# Fitting an antibody to a DUF1798 protein from Fictibacillus

The target is a DUF1798 domain-containing protein from Fictibacillus, or possibly just one domain of it. The binder is an antibody Fv, with residues numbered sequentially along its heavy and light chains.

Target sequence: MLGWYTEGHTMNEVLLNKTELLILLLEEAREKFASRGEEAPDFFSEVKPFADKVRDTCDEWLPLAEEFANRTRANYIHGSQISAAAENLQSLSISALQPDMRERRFKDLASSVEYVLHQLRDGLKQDQTK

Starting antibody: VH: QVQLQESGAELVRPGASVKLSCKASGYTFKRPNINWVKQRPGQGLEWIGNIGIGNGKTNYNQKFKDKATLTVDKSSNTAYIQLSSPTSEDSAVYYCTRRHEVGYYWGQGTTLTVSA VL: DIQLTQSPALMSASPGEKVTMTCSASSSYAANYWYQQKPRSSPKPWIYLASYLISGVPARFSGSGSGTSYSLTISSMEAEDAATYYCQQQSYGTLTFGGGTKLELK

In silico complex, binder last:
Amino acid sequence: MLGWYTEGHTMNEVLLNKTELLILLLEEAREKFASRGEEAPDFFSEVKPFADKVRDTCDEWLPLAEEFANRTRANYIHGSQISAAAENLQSLSISALQPDMRERRFKDLASSVEYVLHQLRDGLKQDQTK
Amino acid sequence: QVQLQESGAELVRPGASVKLSCKASGYTFKRPNINWVKQRPGQGLEWIGNIGIGNGKTNYNQKFKDKATLTVDKSSNTAYIQLSSPTSEDSAVYYCTRRHEVGYYWGQGTTLTVSA
Amino acid sequence: DIQLTQSPALMSASPGEKVTMTCSASSSYAANYWYQQKPRSSPKPWIYLASYLISGVPARFSGSGSGTSYSLTISSMEAEDAATYYCQQQSYGTLTFGGGTKLELK
Repeated sequence: MLGWYTEGHTMNEVLLNKTELLILLLEEAREKFASRGEEAPDFFSEVKPFADKVRDTCDEWLPLAEEFANRTRANYIHGSQISAAAENLQSLSISALQPDMRERRFKDLASSVEYVLHQLRDGLKQDQTK
Repeated sequence: QVQLQESGAELVRPGASVKLSCKASGYTFKRPNINWVKQRPGQGLEWIGNIGIGNGKTNYNQKFKDKATLTVDKSSNTAYIQLSSPTSEDSAVYYCTRRHEVGYYWGQGTTLTVSA
Repeated sequence: DIQLTQSPALMSASPGEKVTMTCSASSSYAANYWYQQKPRSSPKPWIYLASYLISGVPARFSGSGSGTSYSLTISSMEAEDAATYYCQQQSYGTLTFGGGTKLELK
């Protein structure tokens, strides 16, 4: 999957790792958006590989994130925000290279995803120290 | 395999124009955002700036704004750095680097020597 | 501009010793990286997001920190660990590097 990071870890450590990976994938989407051209990207060589990676990571992350949020109420993040962040990040991964993706829309969706991911990460790090 | 192939070592006179290249290759993402990093002998890493291959948009470290000019050739997936009025302080290894998954891929570096 | 201060600039350790080096940022951001660099080589990604090892990095390495304070630890020094280590942050398309910590085998 994404390397060694899952071996010997608790479920909260696994969730933290996947949450931070999604933060990296969000930054990758931002970099793609910043570097997009005027021509539509090739779906199978430029869009699908990244979108699949985001989807696969979200699929592994979502049930763990929802369980944590429901169990702890950490940082006032609840399951509907978590599922929306997963949907929005997947949408961003498909649209990042599209020439007609509007800058304001991209930035607003990215910020909303970032907020949820950072709140969850911070909650996990705080819980880990207790 | 994502790779960054940098141009070969250069020896130039002070004031001569110099342009280094970084060709991005790999299966995915033909539009990388390419960063340039300078390292003088025995010294640390300094970010010069970056450029998007897809649109040519640049961001510069203020320290290098009057020294470096970043350009691209989109058709060849190649980024360039041109150094204005090179001096001995510009003698360094120049790296290109790009984000890939969990971190950055780095080119092998280009050694620039401004004449001795 | 974000500034990263690494401490110490130079240190040495005998085989088996625990090594800790630090990276202090002028402002906080989530994407903290560490690199290992040996002479005549490009920097190698080593640790990402403060605490996660790049594939192939020995388990004796660990990273920690958040906000403005980060550290890299080697639980038991080995000869191959002698290198210069750089911390790096990414903030909104810019990269900032620390000045490096040179780790020598004593």

The site is mostly helical. One stretch runs from target N17 to S35 and ends in a loop at R36 and G37, and another runs from F106 to K125. Glutamates, basic residues and hydrophobic side chains share this surface.

Every structure and outcome here is a computed prediction that no experiment has checked. Each mutant is made from, and compared with, the best design so far, called the baseline. The first baseline is the starting antibody, which has no reliable placement on the target.

1. This mutant makes three heavy-chain substitutions: Y to P at position 27 in CDR-H1, and R to N at 99 and E to G at 101 in CDR-H3. None of the old residues has contacts we can trust. The result is likely a poorer binder than the baseline, which stays. The mutant has no dependable placement either, so contacts cannot explain the drop.

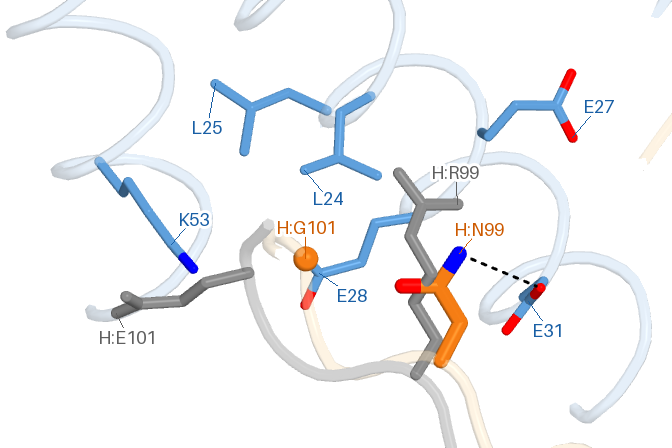
Heavy R to N at 99 and E to G at 101 near target E27, E28, E31 and K53, with old side chains gray, new ones orange and target residues blue. In every panel, a dashed line is a polar contact in that particular model; the description keeps to bonds found in a majority of the models.

2. The substitution is Y to F at light position 52, in CDR-L2, where the tyrosine has no established partner. Against the target, this form is predicted to perform worse than the baseline and is dropped. Its placement remains uncertain. Phenylalanine keeps the ring but lacks the hydroxyl, which hints that this polar group is useful.

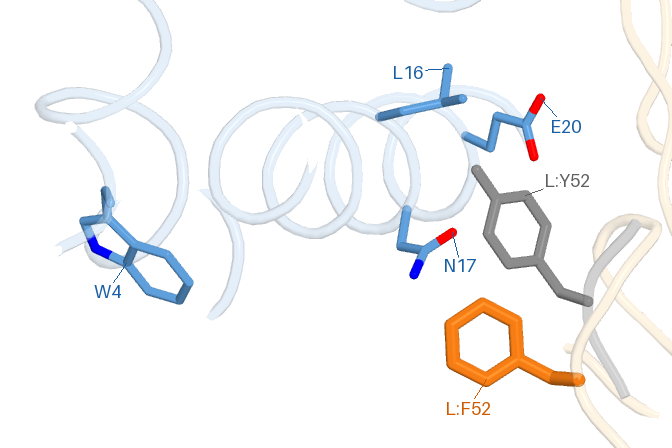
Light Y to F at 52, with target L16, N17 and E20.

3. Two substitutions go into CDR-L1: Y to K at light position 29 and A to L at light position 31. Neither old residue has known contacts. With this pair, affinity will probably increase, and the mutant becomes the baseline. The antibody now settles on the target, with light L31 packed against target E27 and light K29 grazing target H118. Leucine may supply a hydrophobic foothold that alanine is too short to offer, though the two substitutions cannot be credited separately.

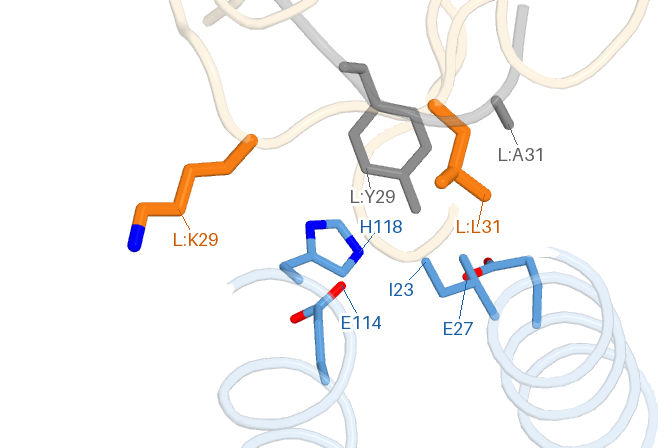
Light A to L at 31 and Y to K at 29, with target I23, E27, E114 and H118.

4. The heavy chain takes F to L at position 29 and R to T at position 99. Heavy F29 rests on target K32 and L97, while heavy R99 hydrogen-bonds to the backbone of target L24 and lies against target E27 and E31. The predicted consequence for complex formation is a large loss, so the baseline stands. The mutant no longer docks convincingly. Threonine lacks arginine's reach and charge beside those glutamates, but losing the aromatic ring could also contribute.

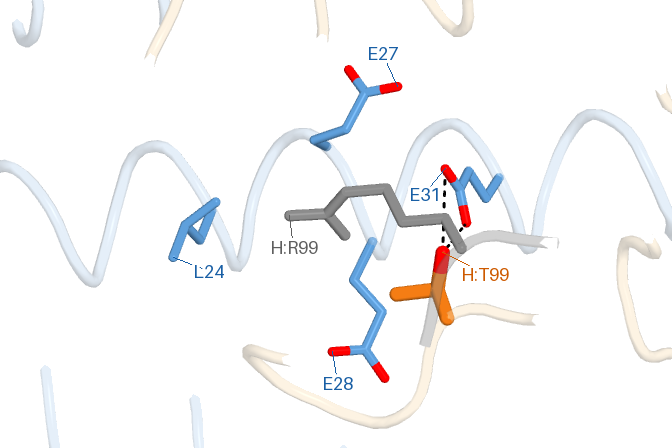
Heavy R to T at 99, with target L24, E27, E28 and E31.

5. This mutant combines K to F at heavy position 30, R to E at heavy position 31 and L to F at light position 31. Heavy K30 has no lasting contact. Heavy R31 makes a salt bridge with target E46 and a backbone hydrogen bond to target S35, and light L31 sits against target E27. The variant is likely to bind far less avidly than the baseline and is discarded. Its position on the target becomes unclear. Reversing a charge next to a glutamate is one plausible cause, and crowding by the light-chain phenylalanine is another.

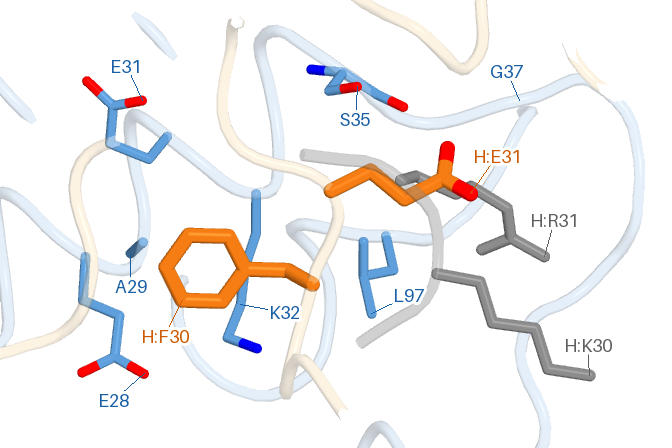
Heavy R to E at 31 and K to F at 30, laid onto the baseline's pose, with target E31, K32, S35 and L97.

6. The substitution is Y to E at light position 92, in CDR-L3, where the tyrosine only brushes target E27 and R30. The mutant is expected to show parity in affinity with the baseline, and tyrosine is retained. The glutamate finds no regular partner. In this arrangement the ring seems to do little, so little is lost with it.

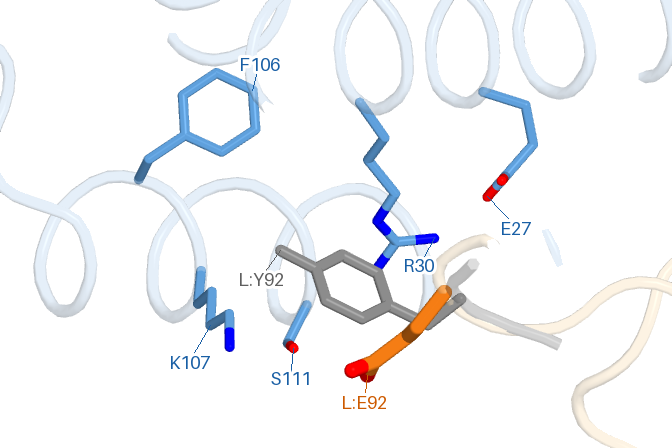
Light Y to E at 92, with target E27, R30, F106 and K107.

7. Here we have R to A at heavy position 31, V to Y at heavy position 102 and Y to R at light framework position 48. Heavy R31 engages target E46 and S35, while heavy V102 and light Y48 both pack against target L24. This is likely a much poorer binder than the baseline and is not kept. No trustworthy complex emerges. Adding bulk and charge around an exposed leucine may spoil its packing, and alanine cannot replace the salt bridge.

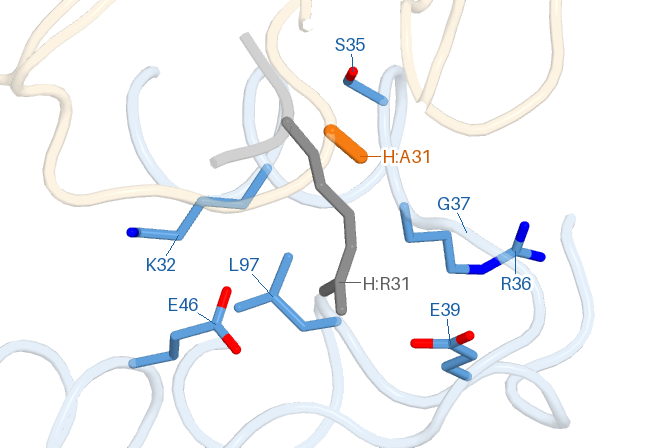
Heavy R to A at 31, laid onto the baseline's pose, with target S35, R36 and E46.

8. The heavy chain takes I to H at position 53, in CDR-H2, and R to L at position 99. Heavy I53 makes a backbone hydrogen bond to target S35, and heavy R99 contacts target L24, E27 and E31. This form is predicted to perform far worse than the baseline, which remains in place. The docking is again unreliable. Leucine puts an uncharged side chain in an acidic neighborhood, as threonine does in mutant 4, though the histidine may share the blame.

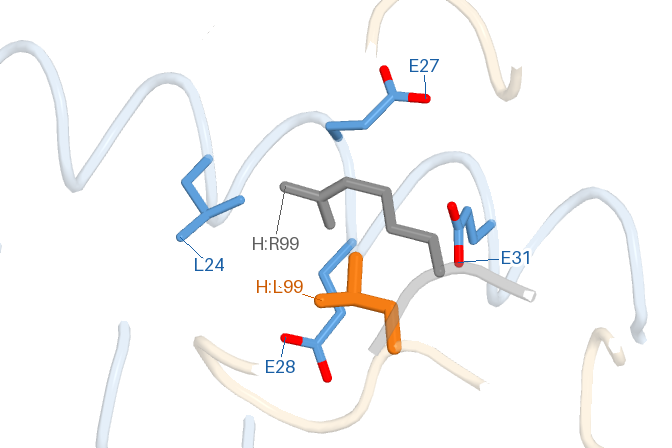
Heavy R to L at 99, with target L24, E27, E28 and E31.

9. The substitutions are T to Y at heavy position 28, L to R at light position 49 and Y to N at light position 52. Heavy T28 just reaches target E46. Light L49 lies against target E20 and L24, and light Y52 both packs against and hydrogen-bonds to target N17 and E20. Affinity will probably decrease, so none is carried forward. The model cannot place the mutant securely. CDR-L2 gives up a hydrophobic contact and the tyrosine's long polar reach, and either could matter.

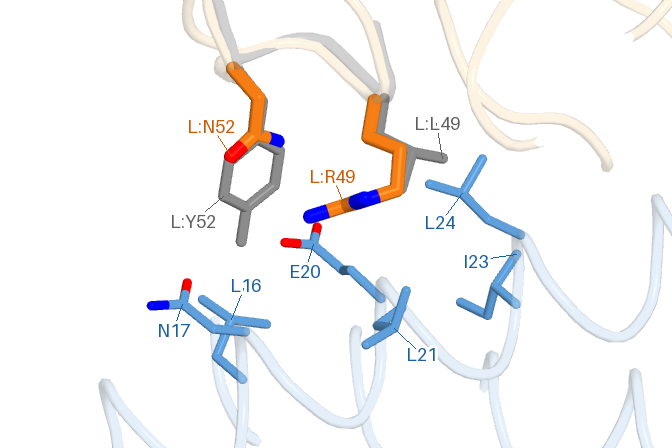
Light L to R at 49 and Y to N at 52, laid onto the baseline's pose, with target N17, E20 and L24.

10. This mutant has G to S at heavy position 54, V to A at heavy position 102 and L to W at light position 49. Heavy G54 makes a backbone hydrogen bond to target S35. Heavy V102 and light L49 both cover target L24, and the leucine also touches target E20. The computed consequence for complex formation is a large loss, and the baseline holds. No clear binding arrangement survives. Shrinking one neighbor of target L24 while enlarging another may upset a close fit, and serine may restrict the CDR-H2 backbone.

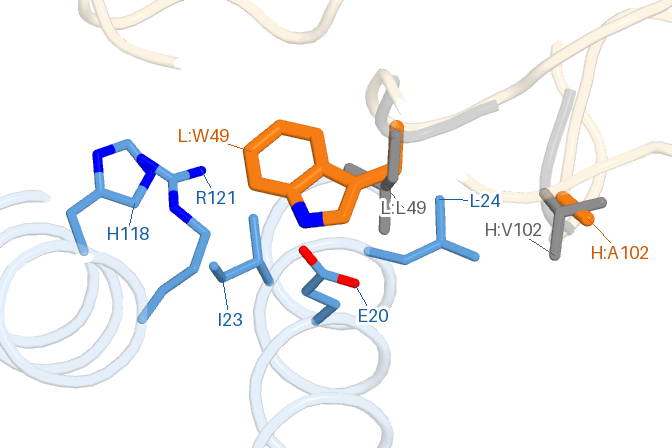
Light L to W at 49 and heavy V to A at 102, with target E20, I23 and L24.

11. The substitution is N to Q at heavy position 55, in CDR-H2. The asparagine hydrogen-bonds to the backbone of target A34 and R36 and rests on target S35. The variant is likely to bind about as well as the baseline and is not adopted. Glutamine lies along target R36 and G37, with a backbone-to-backbone hydrogen bond to R36. Heavy R99 and E101 gain salt bridges to target E31 and K53, respectively, while heavy F29 loses target K32 and heavy G54 loses its bond to target S35. The trades appear to cancel.

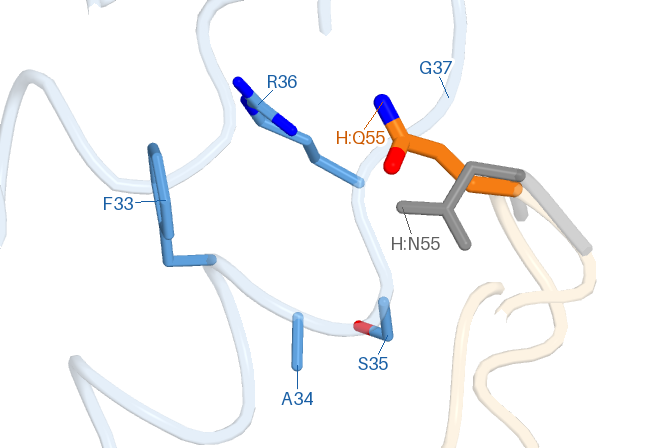
Heavy N to Q at 55, with target A34, S35, R36 and G37.

12. The substitution is G to H at heavy position 52, in CDR-H2, where glycine makes only glancing contact with target S35. The mutant is expected to show a large gain in affinity and becomes the baseline. Histidine packs against target S35, and the antibody shifts. Heavy N33 now hydrogen-bonds to that serine, and heavy R31 gives up its own bond there and gains a salt bridge with target E28. The ring probably fills space that glycine leaves empty. The improvement comes even though heavy F29 leaves target K32 and L97, and heavy K30 approaches the like-charged target K53.

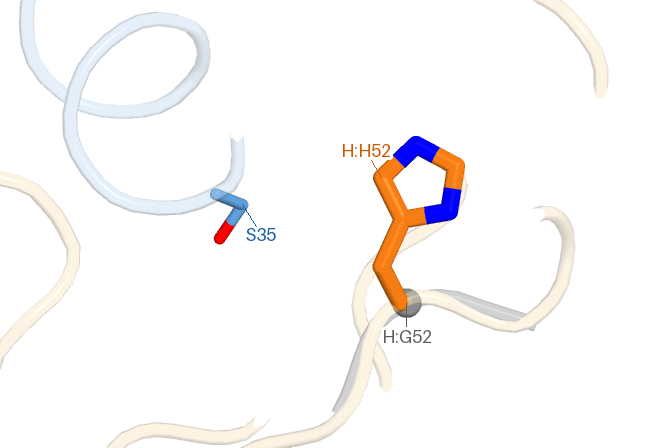
Heavy G to H at 52 beside target S35, with the old binder laid onto the new pose.

13. The substitution is R to K at heavy position 99, where arginine now forms a salt bridge with target E31. The result is likely on par with the baseline, so arginine stays. Lysine hardly reaches target E31, but light G65 gains a backbone hydrogen bond to target K125, and heavy K30 moves clear of target K53. These changes may compensate, or a positive charge near the glutamates may matter more than one particular salt bridge.

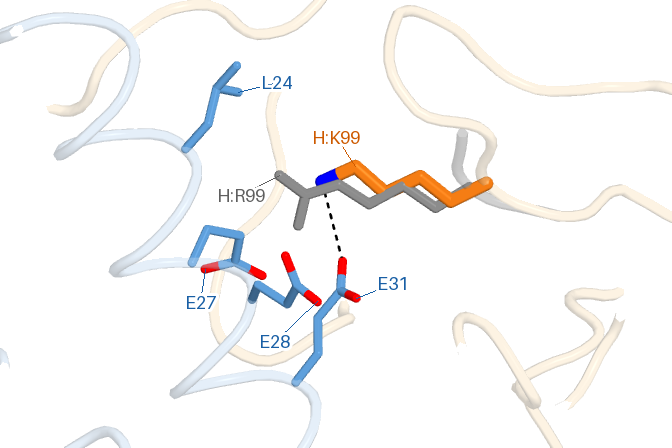
Heavy R to K at 99, with target E27, E28 and E31.

14. This mutant combines R to N at heavy position 31, A to G at light position 30 and S to Y at light position 91. Heavy R31 packs against target E28 and forms salt bridges with target E28 and E31. Light A30 has no consistent partner, and light S91 skims target E27. This form is predicted to perform better and becomes the baseline. Heavy N31 hydrogen-bonds to target E31, light Y91 packs against target R30, and light G30 and G65 make backbone hydrogen bonds to target E114 and K125, respectively. Tyrosine suits the long arginine side chain, and glycine may let CDR-L1 draw closer, but the credit belongs to the set.

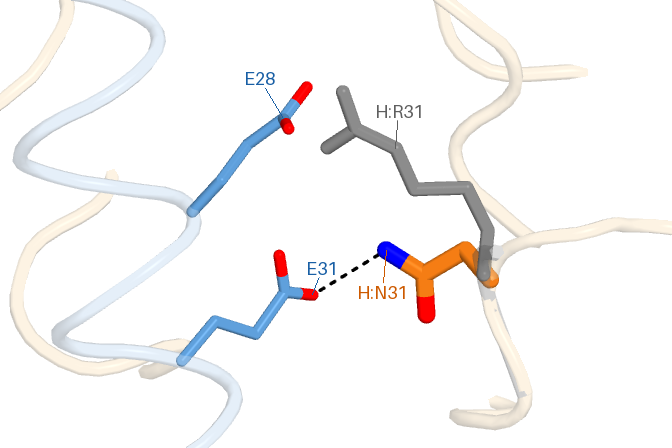
Heavy R to N at 31, with target E28 and E31.

15. The substitutions are N to D at heavy position 50, G to R at light position 30 and L to I at light position 49. Heavy N50 grazes target S35, light G30 bonds to target E114 through the backbone, and light L49 covers target E20 and L24. Affinity will probably decrease, and the baseline is kept. Aspartate and isoleucine preserve the old contacts, but arginine finds no stable partner. Light Q90 loses its hydrogen bond to target E31, light G65 switches from target K125 to R121, and light K29 settles on target H118. The lost bonds may explain the decline, although no substitution is tested alone.

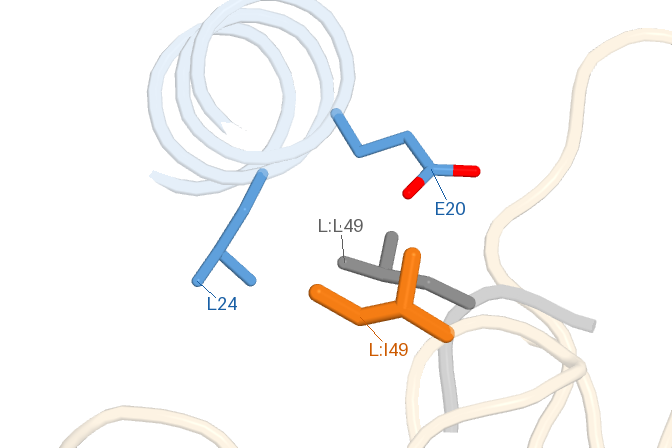
Light L to I at 49, with target E20 and L24.

16. Here we have N to R at heavy position 31, K to L at light position 29 and Q to S at light position 90. Heavy N31 hydrogen-bonds to target E31, and light K29 brushes target E114. Light Q90 packs against target E27 and hydrogen-bonds to target E27 and E31. The predicted consequence for complex formation is a loss, so the mutant is set aside. Arginine pairs with target E28 but sits near the positive target K53, leucine still only brushes target E114, and serine scarcely reaches target E27. Light G30 and G65 lose their backbone bonds. Serine's short reach and the charge repulsion plausibly outweigh new contacts elsewhere, including a salt bridge from heavy E101 to target K53.

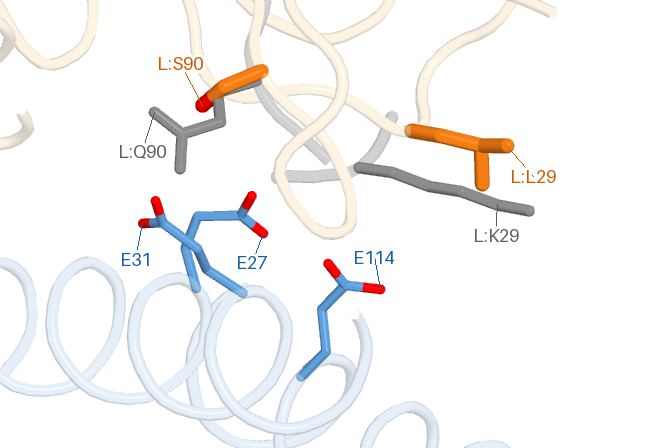
Light Q to S at 90 and K to L at 29, with target E27, E31 and E114.

17. The substitution is Y to I at light position 92. The tyrosine now packs against target R30, F106 and K107 and makes a backbone hydrogen bond to target E27. The variant is likely to bind far less avidly than the baseline and is not taken up. The model loses its hold on the complex. A branched aliphatic side chain probably cannot span this patch as the ring does. In mutant 6 the same tyrosine is hardly engaged and can be replaced, so its value seems to depend on how the antibody sits.

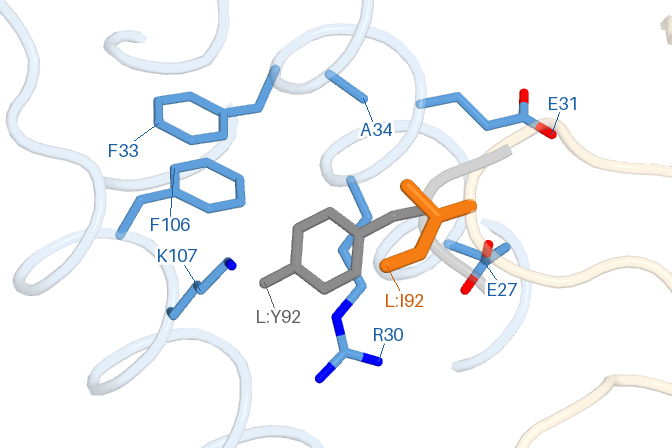
Light Y to I at 92, with target E27, R30, F106 and K107.

The best design overall is mutant 14, which is predicted to bind far better than the start and has a confidently modelled interface. It carries R to N at 31 and G to H at 52 in the heavy chain, and Y to K at 29, A to G at 30, A to L at 31 and S to Y at 91 in the light chain.

Final antibody: VH: QVQLQESGAELVRPGASVKLSCKASGYTFKNPNINWVKQRPGQGLEWIGNIHIGNGKTNYNQKFKDKATLTVDKSSNTAYIQLSSPTSEDSAVYYCTRRHEVGYYWGQGTTLTVSA VL: DIQLTQSPALMSASPGEKVTMTCSASSSKGLNYWYQQKPRSSPKPWIYLASYLISGVPARFSGSGSGTSYSLTISSMEAEDAATYYCQQQYYGTLTFGGGTKLELK

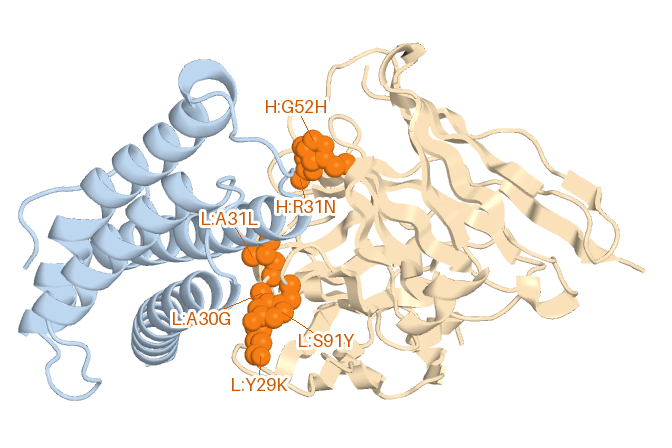
The final complex, with the target pale blue, the binder pale orange and side chains that differ from the start as orange spheres.

So what does this target want? Around target S35, the predictions favor a packing side chain with polar neighbors. Histidine at heavy 52 is the clearest single gain, and heavy N33, N55, K57 and N59 complete the enclosure. At target E27, E28 and E31, they favor a positive charge at heavy 99 and hydrogen-bonding amides at heavy 31 and light 90.

On the light chain, the predictions favor leucines at 31 and 49 over target L24, and tyrosine at 52, hydroxyl included, beside target N17 and E20. Tyrosines at light 91 and 92 cover target R30, with the latter extending to target F106 and K107. Glycines at light 30, 65 and 93 add backbone hydrogen bonds.

The single substitutions to avoid are phenylalanine at light 52 and, once the tyrosine there is engaged, isoleucine at light 92. Evidence from combined substitutions is less certain, but the predictions also disfavor neutralizing heavy 99, shortening light Q90, putting arginine at light 30, and changing the size or charge of the side chains around target L24.